Interviewer: The target is a toxin from Caulobacter, possibly just one domain of it: MSGYRLSFLARRDIDDIRAYSKAQWGPRRAAAYLRDIQRAFDLVGSHPAAGRQDERLISVYRRHTVGSHVIFYRSASQMTLIVRILHQQMDPSSHL

The starting binder is a nanobody, numbered sequentially along its chain: EVQLVESGGGLVQAGGSLRLSCVASGIDVEYDKLAWYRQPPGNERDWVATIAIFSTNYADSVKGRFTVSRDNAKNTLYLQMNSLEPEDTATYYCWDAFSKIWGQGTLVTVSS

Here is the predicted structure of the unmutated complex.
């Protein structure tokens, strides 16, 4: 079973997404969207090559889009490290 | 490092209910992927339920009867078991997907 971990900043990103989604769409729609995000975490954890290499960053980061968000992640030791989960309108160079 | 300590097992009659606890240290259950497994006497360990950040999943044999949840303030994972059957008799284990650590297990015996 492959795995992932969230960085400290990614945990904050999740908290913000959870609160915003609930406030904007109510609990039912928010739960559905968050489950899509969960599936994306599972995907990049089990298939790290599934995302694209980010051409704008000189790094080992890869990206995977889910809904209106982009998951930025990299390999760390024996698992996928989810570094940030940013809204697609945000400039990743300012937040990585 | 990571430790998982299960408790709450015991003897219960068929149709009864029981709540198991798994107290975690070295991880934050709110942002982890954890699971319950069980090992019936003389058999292999079977998956029961998984809780991730935004989802829960259950084996078909326990759907509708078992509920997994967590208390982030206590860093504790729960398994609420209702409508217990003798076939639910097993040692129940908590498992952390990131560290691959198992708890020591807690025995549940369901009598007819």
């Amino acid at each position: 079973m492959s795995g992932y971990r969230l960085s400290f900043l990614a945990r904050r990103d999740i908290d913000d997404i959870r609160a915003y989604s609930k406030a904007q769409w109510g609990p039912r729609r928010a739960a559905a969207y968050l489950r899509d995000i969960q599936r994306a975490f599972d995907l990049v954890g089990s298939h790290p090559a599934a995302g694209r290499q980010d051409e704008r960053l000189i790094s080992v980061y890869r990206r995977h889009t889910v809904g209106s968000h982009v998951i930025f992640y990299r390999s760390a030791s024996q698992m996928t490290l989810i570094v940030r989960i940013l809204h697609q309108q945000m400039d990743p160079s300012s937040h990585l | 490092e990571v430790q998982l300590v299960e408790s709450g097992g015991g003897l219960v009659q068929a149709g009864g209910s029981l709540r198991l606890s798994c107290v975690a240290s070295g991880i934050d259950v709110e942002y982890d992927k954890l699971a319950w497994y069980r090992q019936p006497p003389g058999n292999e360990r079977d998956w029961v339920a998984t809780i991730a950040i935004f989802s829960t999943n259950y084996a078909d044999s326990v759907k509708g009867r078992f509920t997994v949840s967590r208390d982030n303030a206590k860093n504790t994972l729960y398994l609420q078991m209702n409508s217990l059957e003798p076939e639910d008799t097993a040692t129940y284990y908590c498992w952390d997907a990131f560290s691959k650590i198992w708890g020591q297990g807690t025995l549940v015996t369901v009598s007819s």

How does it sit?

Designer: CDR1 lies against the target's helical R11, D15 and R18, and its K33 pairs with the target's D42. CDR2 rests on a largely hydrophobic patch around I14, L34 and Q38, while CDR3 reaches M1 and the strand residues R5 and M79. All structures and binding outcomes here are computed estimates, and none has been measured.

Interviewer: The first round changes F to Y at position 54, S to H at 55 and F to Q at 98. F54 lies against the target's I14, L34, I37 and Q38, S55 grazes Q38, and F98 covers R5 and M79. Would binding suffer?

Designer: Yes, predicted binding suffers badly, and no reliable pose emerges. Losing the ring at 98 might matter, but the substitutions can't be separated.

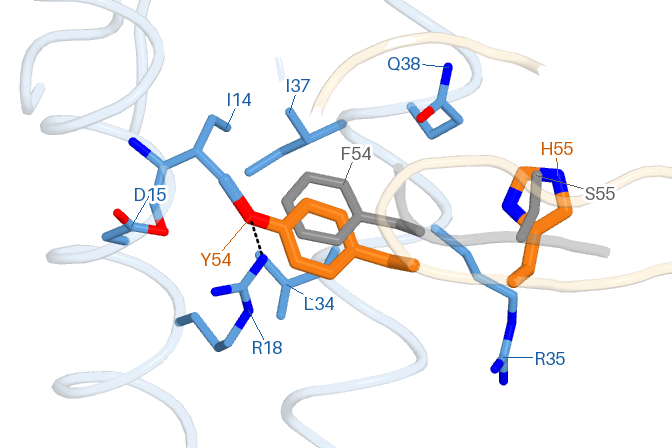
F to Y at 54 and S to H at 55 near I14, L34 and Q38, with old side chains gray, new ones orange and target residues blue. Dashes in these pictures mark polar contacts in a single prediction; some don't hold up in repeat predictions, and the text doesn't count them.

Interviewer: Next come A to M at position 52, S to T at 55 and F to H at 98. A52 rests against the target's Q38, and the others sit as before. What would you expect?

Designer: Probably much weaker binding. The placement becomes uncertain. Larger side chains may crowd Q38, or histidine may be too polar at 98.

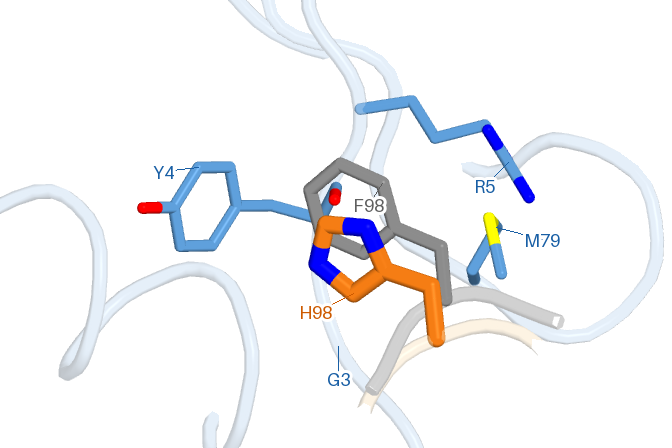
F to H at 98, near the target's R5 and M79.

Interviewer: Briefly: I to L at position 27, E to R at 30 and F to Y at 54? I27 has no lasting contact, E30 pairs with the target's R18 but lies near the like-charged D15, and F54 occupies the hydrophobic patch.

Designer: They greatly improve predicted binding and become the baseline. L27 brushes R5, R30 finds no steady partner, and Y54 adds R18 while keeping the backbone hydrogen bond to Q38. The binder's D32 gains the target's R5 and R11, and K33 gains Y4, though A52 and I53 loosen. Removing the repulsion with D15 may help, but no substitution is isolated.

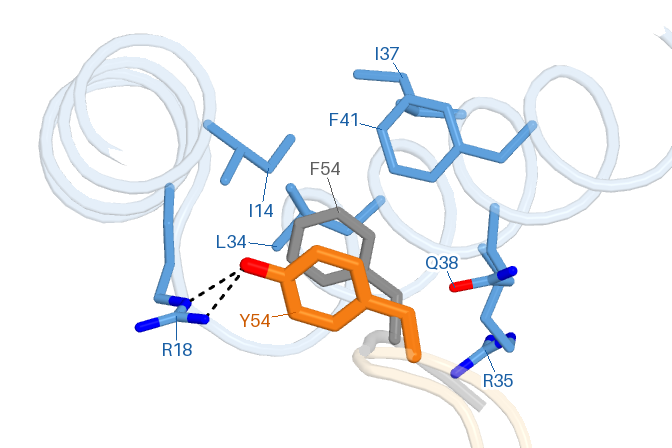
F to Y at 54, among the target's I14, R18, L34 and Q38.

Interviewer: Y54 now meets the target's I14, R18, L34 and Q38, and F98 meets Y4, R5 and M79. If the binder carried Y to I at position 54 and F to D at 98, would binding get stronger?

Designer: No, it is predicted to weaken sharply. The pose changes: I54 loses R18 and the hydrogen bond, and D98 pairs with the target's R18 and K22. Those salt bridges apparently can't compensate for losing the rings.

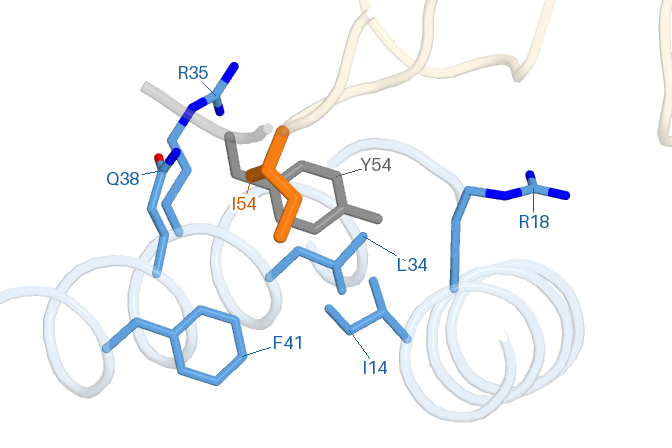
Y to I at 54, near the target's I14, L34 and Q38.

Interviewer: S55 only grazes the target's Q38. S to Q at position 55: good idea or bad?

Designer: Bad idea; predicted affinity plunges, and the complex has no dependable arrangement. So slight a contact doesn't explain that, though room may be limited here.

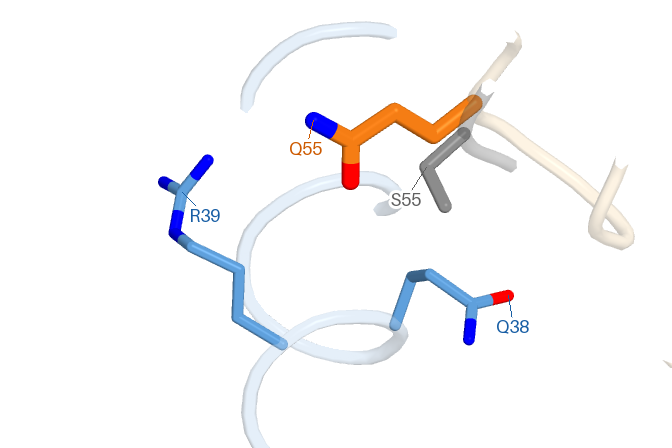
S to Q at 55, beside the target's Q38 and R39.

Interviewer: Take Y to L at position 31, K to R at 33 and A to T at 97. Y31 touches the target's L6, R11 and I14 and hydrogen-bonds to D15. K33 meets Y4 and D42, and A97 skims M1 through G3. Would binding suffer?

Designer: Yes, severely in the prediction, with no trustworthy pose. Leucine can't make tyrosine's side-chain hydrogen bond, which is one possible cause.

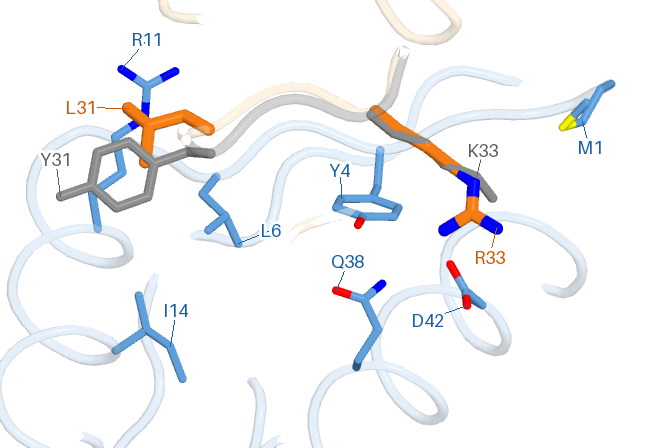
Y to L at 31 and K to R at 33, laid onto the earlier pose near the target's R11, I14 and D42.

Interviewer: What would you expect from Y to V at position 54, W to L at 95 and K to N at 100? Y54 covers its patch, W95 leans on the target's M1, and K100 brushes M1 and Q78.

Designer: Probably a steep drop in binding. The binder has no clear placement, perhaps because smaller side chains can't cover the surfaces those rings did.

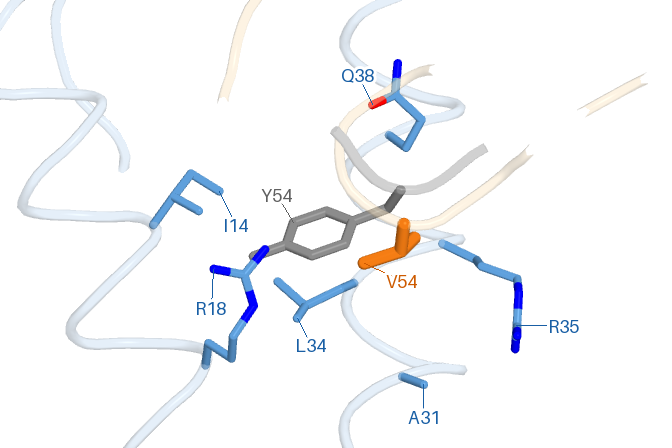
Y to V at 54, near the target's I14, L34 and Q38.

Interviewer: Briefly: D to S at position 28, A to P at 52 and F to I at 98? D28 lightly touches the target's R11, A52 grazes Y4 and Q38, and F98 covers Y4, R5 and M79.

Designer: They greatly impair predicted binding. S28 stays near R11, P52 presses on Q38, and I98 trades M79 for G3. The binder's D32 loses its salt bridge to R11, and R30 nears the like-charged target R18. Proline or the lost ring may shift the whole fit.

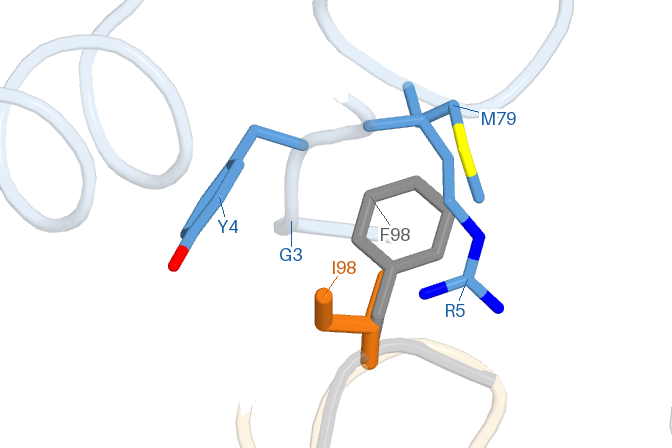
F to I at 98 near the target's Y4, R5 and M79, with the old binder laid onto the new pose.

Interviewer: Y31 nestles among the target's L6, R11, I14 and D15. With Y to W at position 31, would binding get stronger?

Designer: No, modelled binding weakens greatly. W31 keeps R11, I14 and D15 but loses L6 and the hydrogen bond, although the binder's I53 picks up L6. The site seems to need tyrosine's shape and hydroxyl.

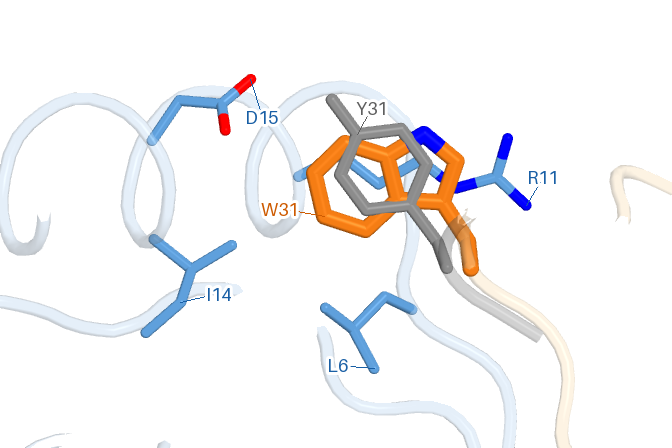
Y to W at 31, among the target's L6, R11, I14 and D15.

Interviewer: A97 skims the target's first residues. A to L at position 97: good idea or bad?

Designer: Bad idea; expected affinity drops. L97 settles against M1 but leaves S2 and G3, so bulk may fit poorly here.

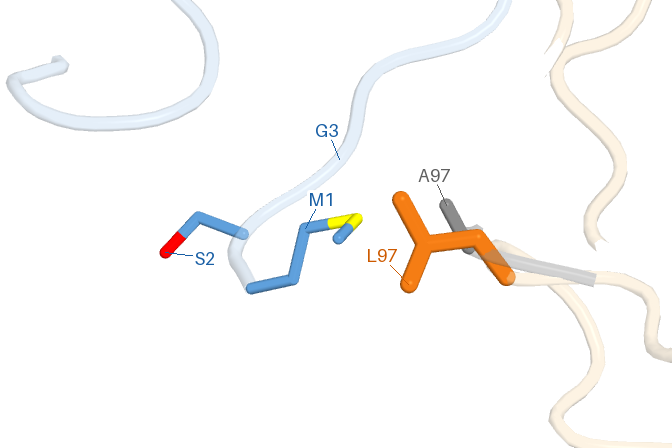
A to L at 97, beside the target's M1, S2 and G3.

Interviewer: S55 still brushes the target's Q38. With S to A at position 55, would binding suffer?

Designer: Yes, predicted binding suffers. A55 still grazes Q38, and the binder's A52 moves closer to it, so contacts don't explain the loss. Since both smaller and larger replacements fare worse, serine's compact hydroxyl may support the loop.

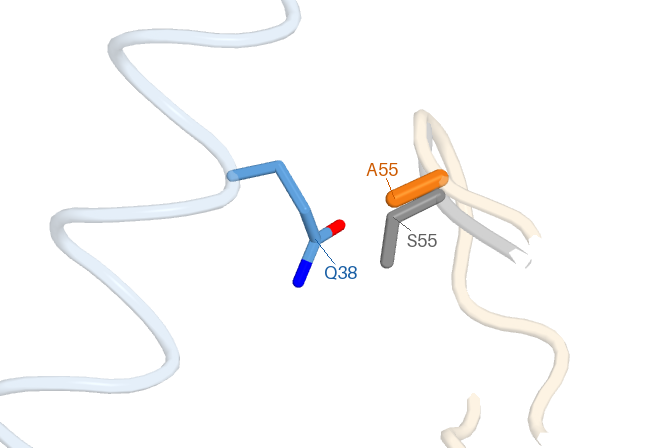
S to A at 55, beside the target's Q38.

Interviewer: D32 forms salt bridges with the target's R5 and R11. What would you expect from D to E at position 32?

Designer: Probably far weaker binding, and the pose becomes doubtful. The charge is unchanged, so the extra methylene likely misplaces the carboxylate between the arginines.

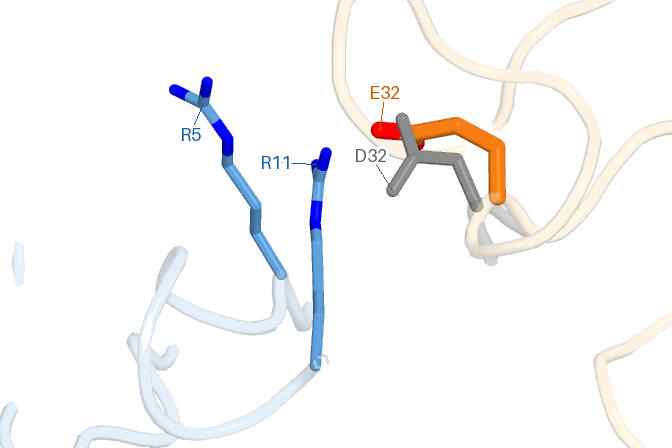
D to E at 32, near the target's R5 and R11.

Interviewer: Briefly: I to L at position 53 and A to S at 97? I53 lightly touches the target's I14, Q38 and F41, and A97 skims M1 through G3.

Designer: They improve predicted binding, and both join the baseline. L53 lies against I14 and makes a backbone hydrogen bond to Q38, while the binder's Y31 gives up I14. S97 sits as alanine did. Leucine's branching may fit better, though either substitution could contribute.

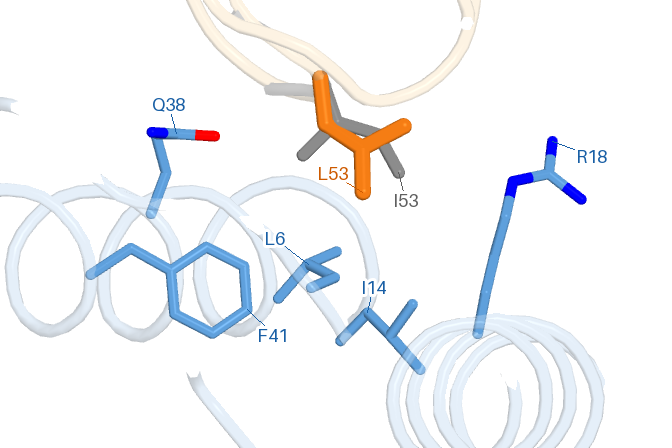
I to L at 53, near the target's I14, Q38 and F41.

Interviewer: Y31 holds the target's L6, R11 and D15, and Y54 holds I14, L34 and Q38. With Y to N at position 31 and Y to Q at 54, would binding get stronger?

Designer: No, it is predicted to fall steeply, without a convincing pose. Amides can hydrogen-bond but probably can't replace the rings' broad surfaces.

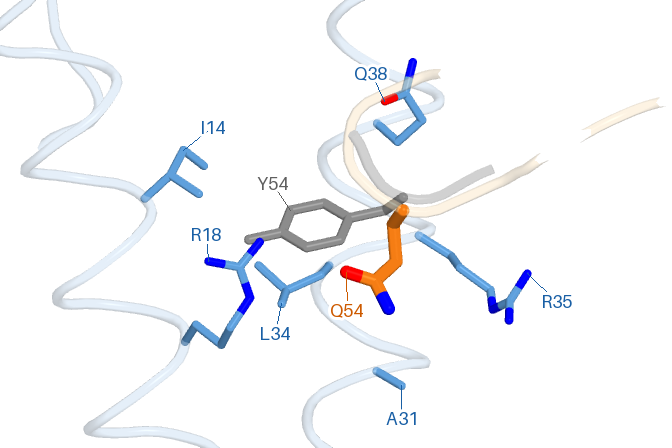
Y to Q at 54, near the target's I14, L34 and Q38.

Interviewer: Consider L to I at position 27, R to K at 30 and Y to R at 31. L27 brushes the target's R5, R30 now pairs with D15, and Y31 is as before. Good idea or bad?

Designer: Bad idea; computed affinity falls a long way, and no placement is credible. Arginine at 31 could repel the target's R11, though the others may share the blame.

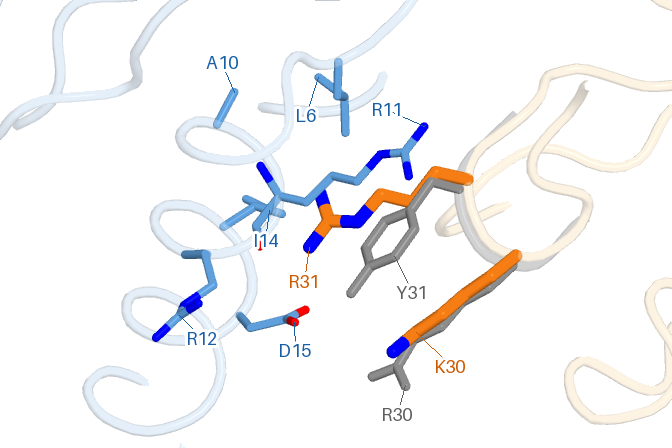
Y to R at 31 and R to K at 30, laid onto the earlier pose near the target's R11 and D15.

Interviewer: In this baseline, D28 forms a salt bridge with the target's R11. With D to S at position 28 alone, would binding suffer?

Designer: No, predicted binding actually improves, and this becomes the baseline. S28 merely grazes R11, so contacts don't explain the gain. With the binder's D32 already engaging R11, another acid may not repay the cost of shedding water. This also suggests the serine wasn't the problem in the earlier round with proline.

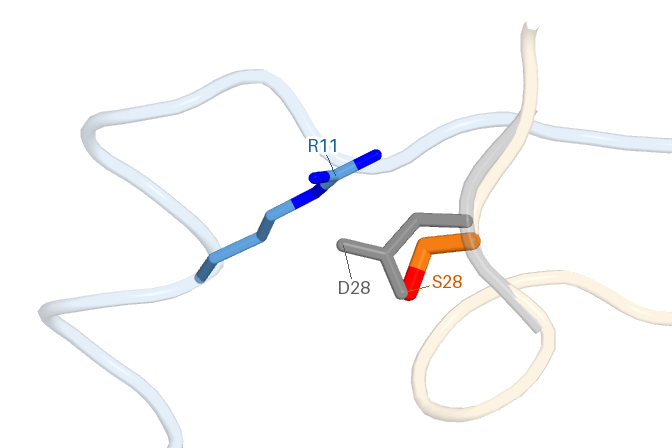
D to S at 28, beside the target's R11.

Interviewer: Y54 touches the target's I14, R18, L34 and Q38. What would you expect from Y to F at position 54?

Designer: Probably nothing; predicted binding is about the same, and the baseline keeps tyrosine. F54 makes the same contacts, including the backbone hydrogen bond. The ring seems to matter more than the hydroxyl, so the third round's gain may owe more to positions 27 and 30.

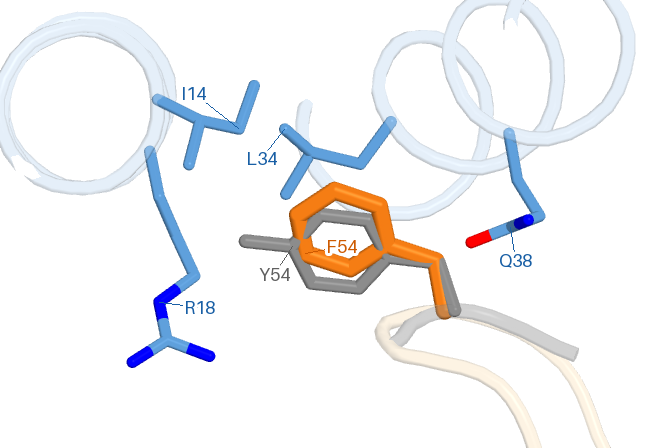
Y to F at 54, among the target's I14, R18, L34 and Q38.

Interviewer: Which design comes out best?

Designer: The one carrying L27, S28, R30, L53, Y54 and S97. It has a confidently modelled interface and is predicted to bind far better than the start: EVQLVESGGGLVQAGGSLRLSCVASGLSVRYDKLAWYRQPPGNERDWVATIALYSTNYADSVKGRFTVSRDNAKNTLYLQMNSLEPEDTATYYCWDSFSKIWGQGTLVTVSS

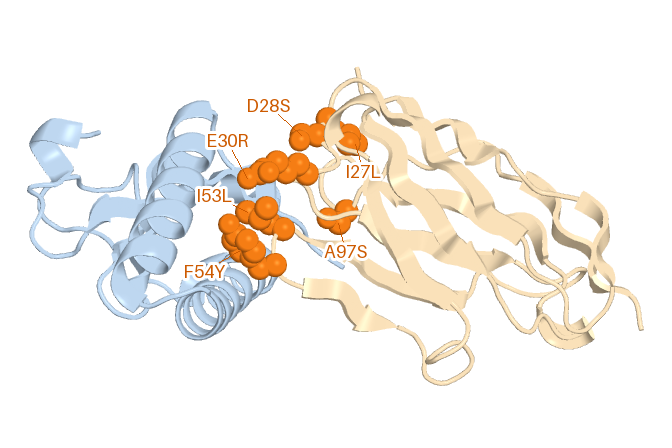
The final complex, with the target pale blue, the binder pale orange and side chains that differ from the start as orange spheres.

Interviewer: What does this target want from a binder?

Designer: The predictions favor tyrosine at 31, hydrogen-bonding to the target's D15, aspartate at 32 between R5 and R11, and an aromatic ring at 54 over I14 and L34. The favored design also has leucine at 53 against I14, W95 on M1, and F98 across Y4, R5 and M79, though these are never changed alone. Its charges are complementary, with the binder's R30, K33 and D96 meeting the target's D15, D42 and R5.

The predictions also favor serine at 28 and 55 and something small at 97. They argue against lengthening the acid at 32, enlarging the ring at 31, or trading the interface's aromatic rings for smaller or more polar side chains.